The binder, a nanobody, covered a surface of helices and adjoining loops on a DUF6966 domain-containing protein from Micromonosporaceae. Every structure and outcome here reflects a model's prediction of the interface, not an experiment. Numbering runs sequentially along each chain, without an antibody scheme.

Target: MTRDGIRGGQQRVDVLLDRLTDAEERLHQLGDGHWANWLARDRARVAQGDAYGLEHLKQAFGGMGSINDAYPQDDGAIGATLADIHRLAAQLLADHQAADGPGVHRSPPR

Starting binder: QVQLVESGGGLVQVGGSLRLSCVVSGSDFNIDRIGWYRQAPGKRREMVADIIGDDYTLYAGSVKGRFTISRDNAKKTSYLQMNNVKPEDTGVYYCRLLDGGSYWGQGTQVTVSS

In silico complex, binder last:
């Protein structure tokens, strides 16, 4: 619907929480308590403003054994919902935009 | 043109408190997101705290419960209250405005001494 009175960043938070609720319910219906509990814990953290919830949520995605390995993006509604969750979490962490800050030249530690 | 100026950094003892300020000019301060980032020596810049929209606050897990972000729209200022500081809080603190673009301040040094 329209974004009247709601800024883009806060709208993404609200959408993320809704998507997590939907995914959790669907994962329970599929009998996947492992991923459902993972998402539920991170949803609670995000609701409380704890950025670790977003960081931990992103850890569910990626390589072998990930949630998107179990439910690929083309795996119906659950796959699409999980892809949205991943994208929203990355946007809220501002991972892409954090790299664009003022130029501070130093080598990362090993 | 949008400018962000941080202030309030300095030397603080472990367990102490410090309040940082970020004054925004050249903007109506009607913003989607304003926040604080920090960069310790040898580490990449990381988010510390953000205000997203009107009232959603987001904190790094390492500072949640110790730091509080706030803003005063009339003064176009964001504050970071740092309580119970630890050596790992040492670094340069930057404020960031996300409002159609991404704008950064020049940074203010915080050094936590034992």
């Amino acid at each position: 619907m329209t974004r009247d009175g709601i800024r883009g960043g806060q709208q993404r938070v609200d959408v993320l929480l809704d998507r997590l609720t939907d995914a959790e319910e669907r994962l329970h219906q599929l009998g996947d308590g492992h991923w459902a509990n993972w998402l539920a814990r991170d949803r609670a953290r995000v609701a409380q403003g704890d950025a670790y919830g977003l960081e931990h949520l992103k850890q569910a995605f990626g390589g072998m054994g990930s949630i998107n390995d179990a439910y690929p993006q083309d795996d119906g509604a659950i796959g699409a919902t999980l892809a949205d969750i991943h994208r929203l979490a990355a946007q809220l962490l501002a991972d892409h935009q954090a790299a664009d800050g003022p130029g501070v030249h130093r080598s990362p530690p090993r | 043109q949008v400018q962000l100026v941080e202030s309030g950094g300095g030397l603080v003892q472990v367990g102490g408190s410090l309040r940082l300020s970020c004054v925004v000019s050249g903007s109506d301060f009607n913003i989607d997101r304003i926040g604080w980032y920090r960069q310790a020596p040898g580490k990449r810049r990381e988010m510390v705290a953000d205000i997203i929209g009107d009232d959603y606050t987001l904190y790094a897990g390492s500072v949640k419960g110790r730091f509080t972000i706030s803003r005063d729209n009339a003064k176009k200022t964001s504050y970071l209250q740092m309580n119970n500081v630890k050596p790992e809080d040492t670094g340069v603190y930057y404020c960031r405005l996300l409002d159609g673009g991404s704008y950064w301040g020049q940074g203010t040094q915080v050094t936590v001494s034992s």

Initially, the binder's CDR1 met the target around Arg7, while CDR2 reached Gly9, Val13 and the stretch from Val46 to Leu54. Each candidate was built on, and compared with, the working design, the best so far.

## Candidate 1

With p.Ile52Leu, predicted affinity fell sharply. In CDR2, the binder's Ile52 had rested against target Gly9. Leucine merely moves a branch, yet the model could not place this variant reliably, and the contacts do not explain why.

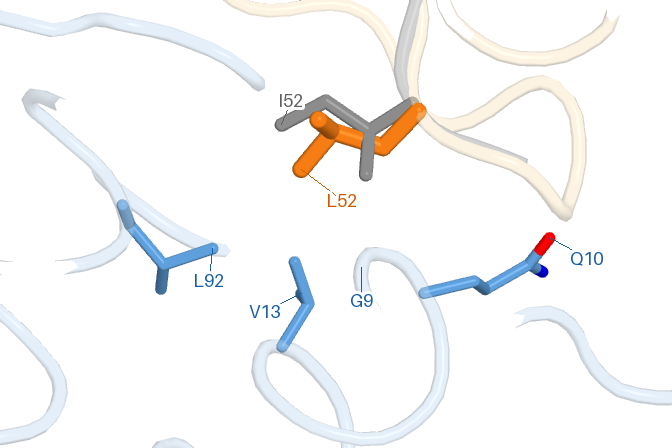
Here p.Ile52Leu is overlaid on the earlier pose near target Gly9 and Gln10, with the old side chain gray, the new orange and target residues blue. Each close-up shows one of several predicted models, with close polar atoms joined by dashes; the description keeps to bonds found in a majority of the models.

## Candidate 2

The substitution p.Ile52Asp greatly underperformed in silico. No dependable pose emerged. A carboxylate replacing the hydrocarbon against target Gly9 may have lost water without finding a charged partner.

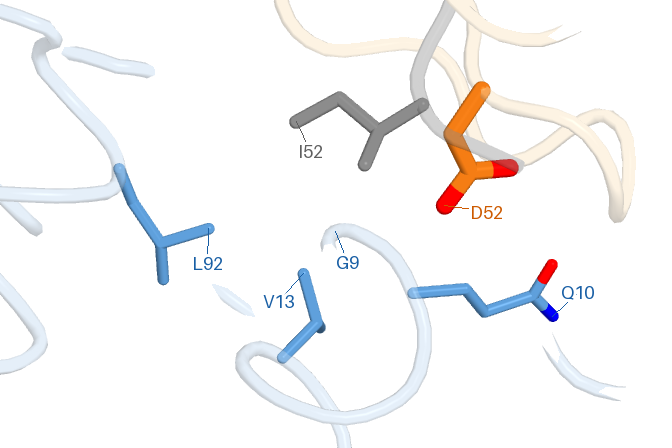
Target Gly9, Gln10 and Val13 accompany p.Ile52Asp, overlaid on the earlier pose.

## Candidate 3

Predicted affinity was lower with p.Asp32Phe. The CDR1 aspartate had touched target Arg7, formed a salt bridge with Arg12 and hydrogen-bonded to the backbone of Gly8 and Gly9. Phenylalanine cannot supply those polar bonds, which may explain the uncertain pose.

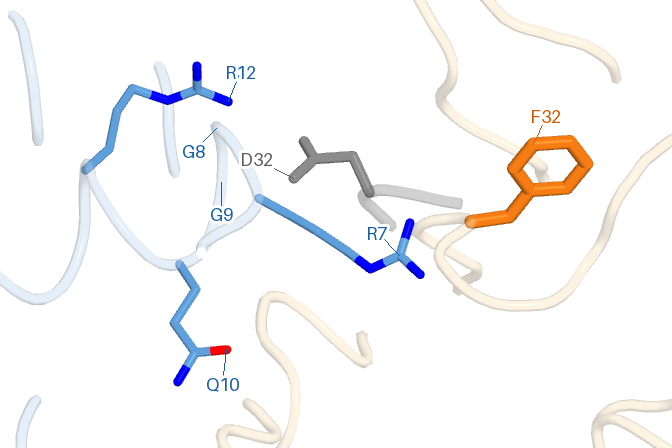
The overlay shows p.Asp32Phe near target Arg7, Gly9 and Arg12.

## Candidate 4

Together, p.Ile31Trp + p.Gly53Trp + p.Leu58Asn + p.Arg96Val were predicted to weaken binding greatly. The binder's Leu58 had lain against target Gly49, Ala51 and Leu54, a nonpolar patch probably ill suited to asparagine, and its Arg96 against target Gln97. With two bulky tryptophans added and no reliable pose, blame could not be assigned.

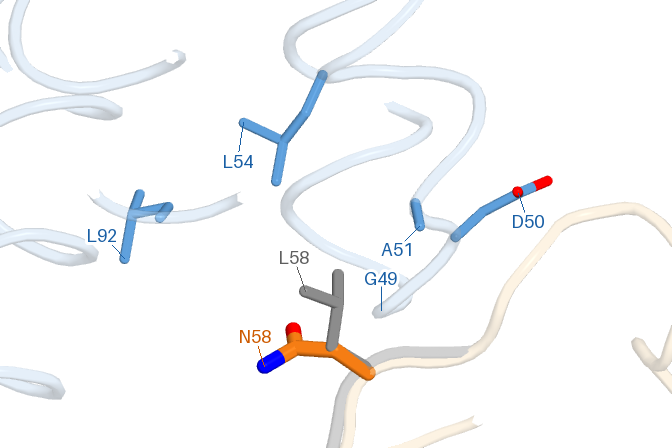
The overlay shows p.Leu58Asn near target Gly49, Ala51 and Leu54.

## Candidate 5

Predicted affinity rose with p.Ile31Leu, and this became the working design. Neither side chain touched the target consistently, so the benefit was perhaps indirect, through the shape of CDR1.

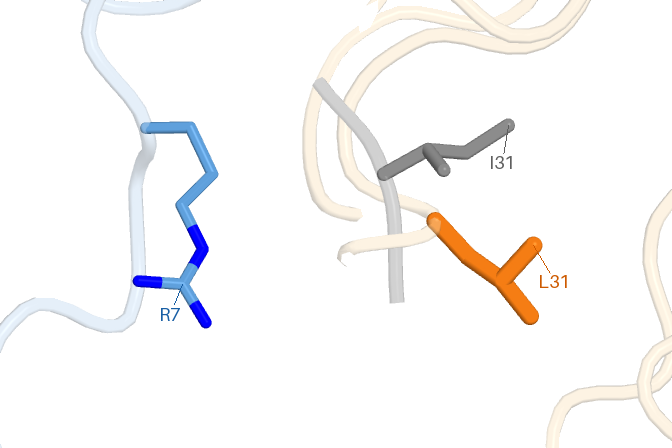
Target Arg7 is drawn with p.Ile31Leu.

## Candidate 6

The substitution p.Gly101Asp left predicted affinity about unchanged and was not kept. This CDR3 position had no lasting target contact before or after, although the binder's Lys64 lost its packing against target Gln48.

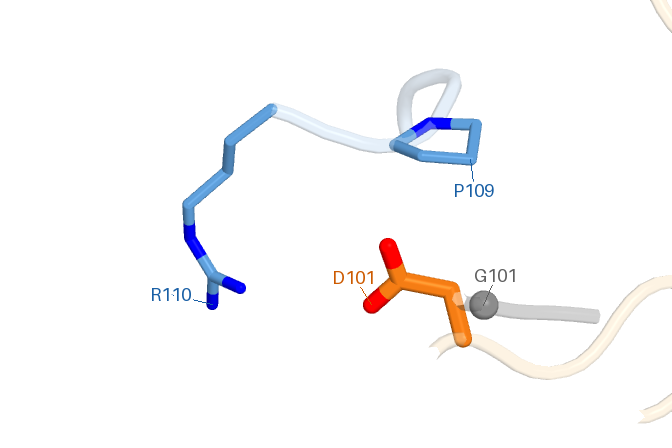
Target Pro109 and Arg110 appear with p.Gly101Asp.

## Candidate 7

In silico, p.Leu98Arg underperformed. The CDR3 leucine had leaned on target Asp95; arginine formed a salt bridge with it and hydrogen-bonded to its backbone and to target His96. The pose shifted, bringing binder Tyr37, Asp50 and Ile52 onto His96. These apparently favorable additions do not explain the decline.

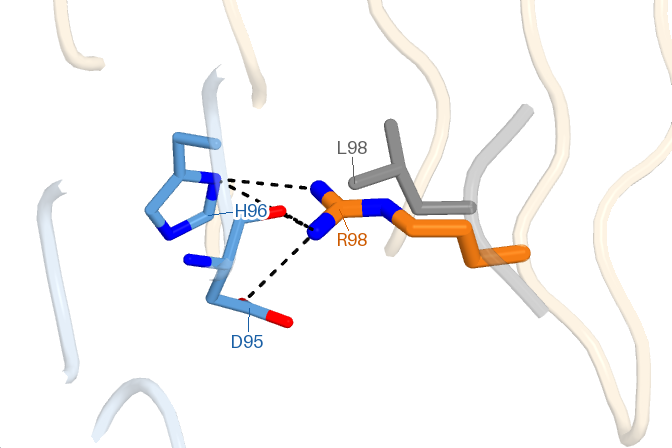
Target Asp95 and His96 are drawn with p.Leu98Arg.

## Candidate 8

Predicted affinity dropped steeply with p.Arg33Phe. In the working design, this CDR1 arginine made a salt bridge with target Asp95 and a hydrogen bond with His96. An uncharged ring could replace neither, a plausible reason why no convincing pose was found.

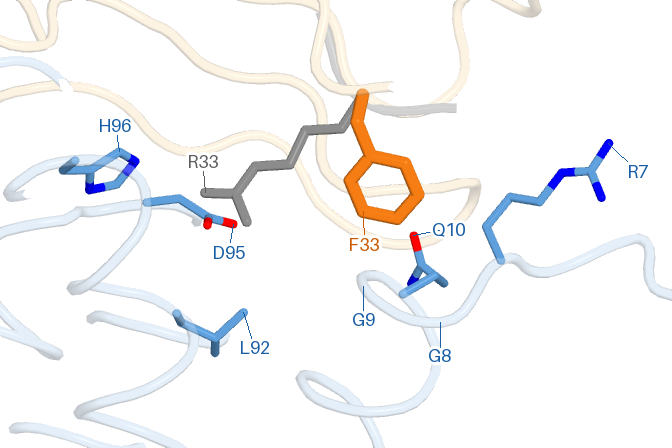
The overlay shows p.Arg33Phe near target Asp95 and His96.

## Candidate 9

The combination p.Ile52His + p.Leu58Val + p.Arg96Trp + p.Leu98Arg gave much lower predicted affinity. It altered the binder's packing against target Gly9, the Ala51 patch and Asp95, and replaced the arginine that bonded to the Asp95 backbone. The pose was uncertain and the individual effects inseparable.

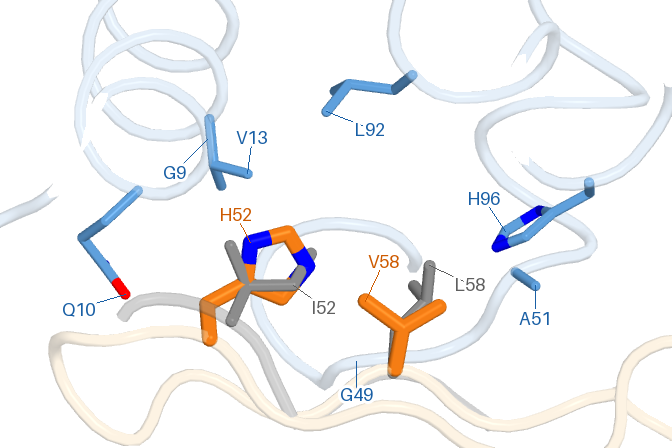
The overlay shows p.Leu58Val + p.Ile52His near target Gly9, Ala51 and His96.

## Candidate 10

Binding was predicted to weaken markedly with p.Gly53Phe + p.Leu58Phe + p.Tyr59Lys + p.Tyr103Phe. Binder Gly53 and Tyr103 had only grazed the target, while Tyr59 bonded backbone to backbone with target Gly49 and Ala51. Lysine could in principle keep those bonds, so crowding by the new rings at 53 and 58 is one possibility, though no trustworthy pose was available.

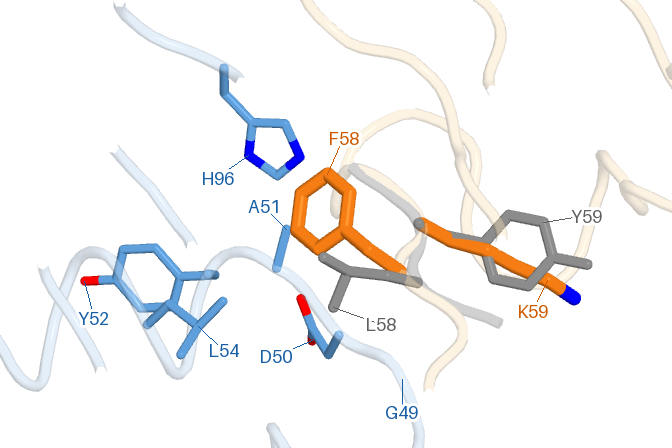
The overlay shows p.Leu58Phe + p.Tyr59Lys near target Gly49, Ala51 and Leu54.

## Candidate 11

The set p.Ile52Leu + p.Thr57Ile + p.Leu98Arg + p.Gly101Asp outperformed the working design in silico and replaced it. In a shifted pose, binder Leu52 lay against both target Gly9 and His96 and made a backbone hydrogen bond with Gln10. Binder Asp55 and Tyr56 gained contacts with Gln10, and Tyr37 bonded to the His96 backbone. Binder Ile57, like the threonine, only brushed target Gly49; Arg98 brushed His96, and Asp101 stayed free.

Three of these substitutions had been unhelpful singly, so their value apparently depended on context.

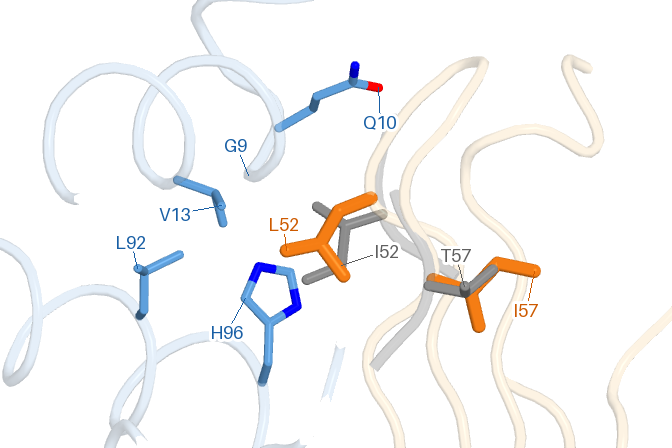
Target Gly9, Gln10 and His96 are drawn with p.Ile52Leu + p.Thr57Ile.

## Candidate 12

Predicted affinity fell far with p.Asp50Gln + p.Asp55Gln + p.Tyr56Thr + p.Tyr59Thr. The binder's Tyr56 had touched target Gln10, Val13, Val46 and Gly49 and bonded to the Val46 backbone, a reach threonine lacks. The binder adopted a different pose: Thr56 skimmed target Arg43, positions 55 and 59 disengaged, and position 50 exchanged target His96 for Asp18 and Thr21. Several CDR2 anchors seem to have gone together.

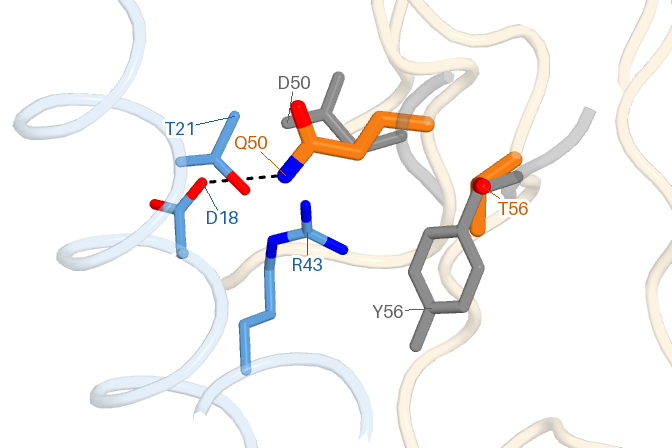
Target Asp18, Thr21 and Arg43 appear with p.Tyr56Thr + p.Asp50Gln, the old binder overlaid on the new pose.

## Candidate 13

Reverting one position with p.Leu52Ile lowered predicted affinity. Isoleucine still touched target Gly9 and His96, but binder positions 52 and 55 lost their backbone bonds to Gln10, despite new packing elsewhere. Leucine was thus preferred in this background, unlike the starting one, perhaps because it let CDR2 settle against Gln10.

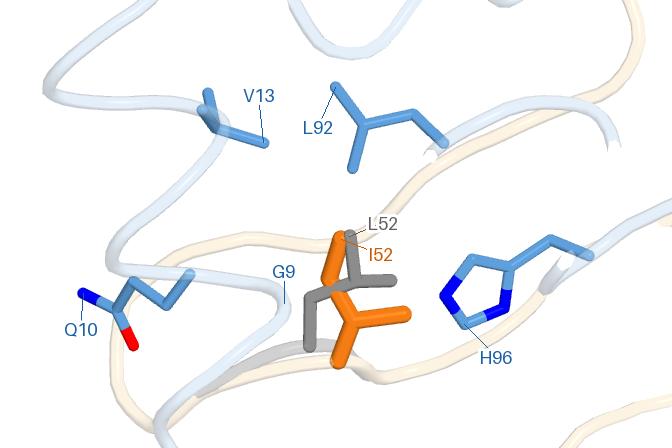
Target Gly9, Gln10 and His96 accompany p.Leu52Ile.

## Candidate 14

The candidate carrying p.Leu52Val + p.Gly53Gln + p.Leu58Lys + p.Arg96Tyr underperformed heavily in silico. It shortened the side chain against target Gly9 and His96, enlarged the one beside Gln10, brought charge to the Ala51 patch and removed the arginine bonded to Asp95. Any of these might explain the unresolved pose.

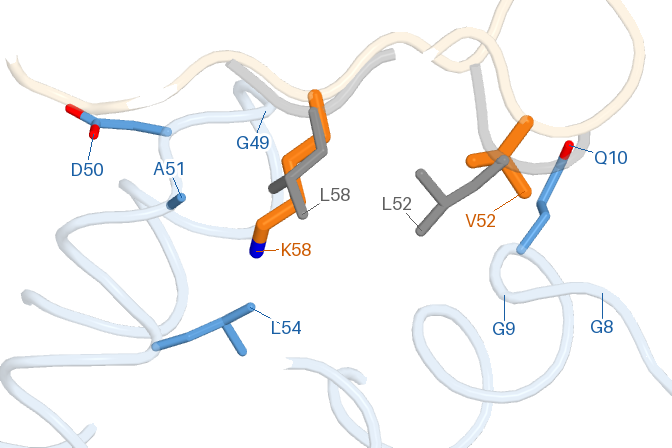
The overlay shows p.Leu52Val + p.Leu58Lys near target Gly9, Ala51 and Leu54.

## Candidate 15

Predicted affinity was far lower with p.Arg33Lys + p.Leu52Ser + p.Gly53Tyr + p.Tyr56Ser, and the model found no credible placement. Binder Arg33 by now had no stable target contact. Small serines probably could not replace the packing of binder Leu52 and Tyr56 around target Gln10, though tyrosine at 53 may also have interfered.

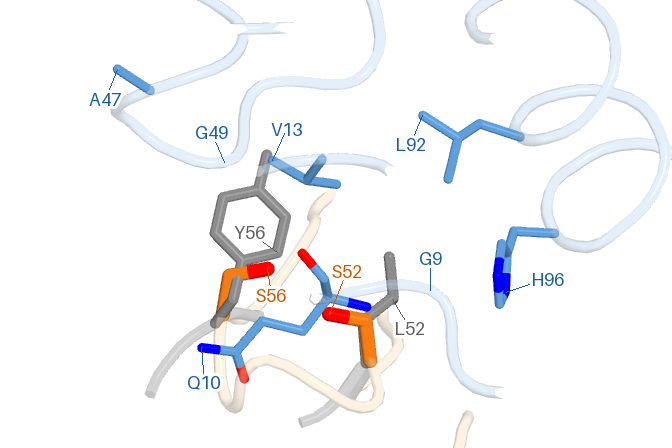
The overlay shows p.Leu52Ser + p.Tyr56Ser near target Gly9, Gln10 and Val13.

## Candidate 16

Alone, p.Gly53Gln was predicted to weaken binding substantially. Glycine had only grazed target Gln10, whereas glutamine pressed against Arg7 and Gln10. The pose shifted, and binder Leu52, Asp54 and Asp55 all lost their backbone bonds to Gln10. This CDR2 turn probably needs glycine's small size or flexibility, consistent with every candidate that enlarged it.

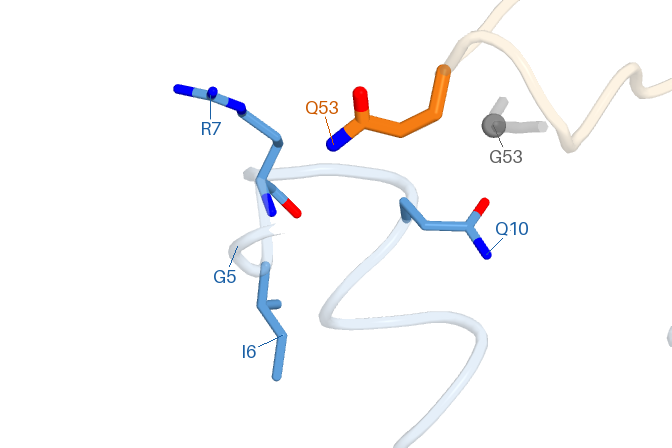
Target Arg7 and Gln10 are drawn with p.Gly53Gln.

## Candidate 17

With p.Arg33Thr, predicted affinity fell. The arginine had no persistent target contact, while threonine bonded to the backbone of target Asp4 in a shifted pose that added packing on His96 and Ala98. The contacts leave the decline unexplained.

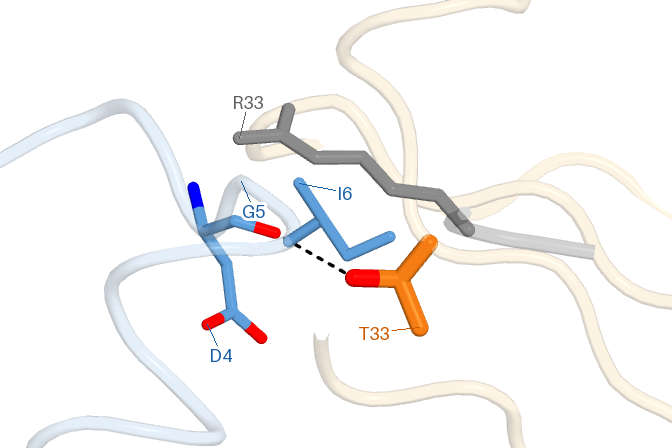
Target Asp4, Gly5 and Ile6 appear with p.Arg33Thr.

## Candidate 18

The substitutions p.Leu31Ile + p.Arg33Tyr + p.Tyr56Ile + p.Arg98Leu greatly reduced predicted affinity, leaving no reliable pose. Of these binder positions, only 56 had engaged the target extensively, and isoleucine lacks both its ring and its hydroxyl. However, the candidate also undid the helpful Leu31 and replaced Arg33, so the causes were entangled.

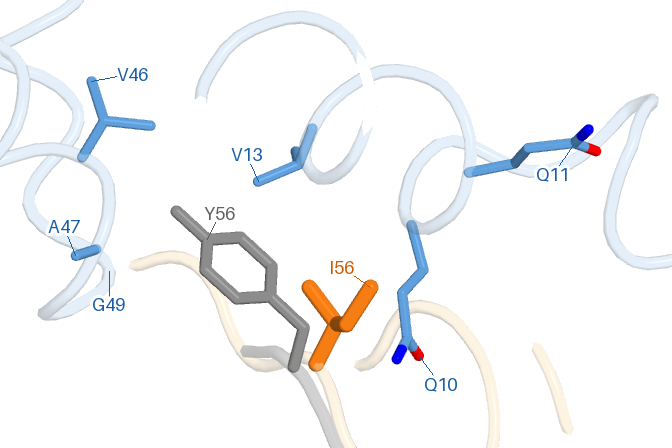
The overlay shows p.Tyr56Ile near target Gln10, Val13 and Val46.

## What the predictions favor

The best design was candidate 11, carrying p.Ile31Leu + p.Ile52Leu + p.Thr57Ile + p.Leu98Arg + p.Gly101Asp. It far outperformed the start in silico, with a moderately confident interface.

Final binder: QVQLVESGGGLVQVGGSLRLSCVVSGSDFNLDRIGWYRQAPGKRREMVADILGDDYILYAGSVKGRFTISRDNAKKTSYLQMNNVKPEDTGVYYCRLRDGDSYWGQGTQVTVSS

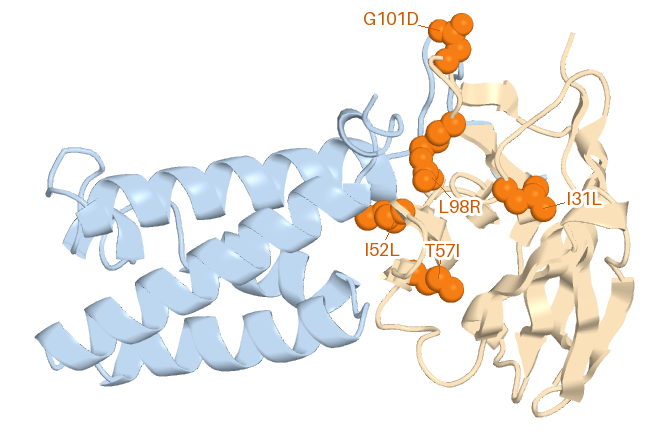
The final complex shows the target pale blue, the binder pale orange and side chains differing from the start as orange spheres.

The predictions favor a CDR2 lying close to target Gln10, with leucine at binder position 52 in this background, glycine at 53, and backbone bonds from 52, 54 and 55. They also favor keeping the binder's aromatic Tyr56 against target Val13 and Val46, its nonpolar Leu58 against Ala51 and Leu54, and its Tyr59 backbone paired with Gly49 and Ala51, although these were only changed in combinations.

Target His96 was another hub, met by binder Tyr37, Met47, Asp50 and Leu52, while binder Arg96 bonded to the neighboring Asp95 backbone. Binder Leu31 and Arg33 were favored despite lacking stable final contacts. The predictions argue against bulk at 53, small or polar side chains at 52, stripping the ring from 56, and gaining side-chain contacts at the expense of the backbone bonds to target Gln10.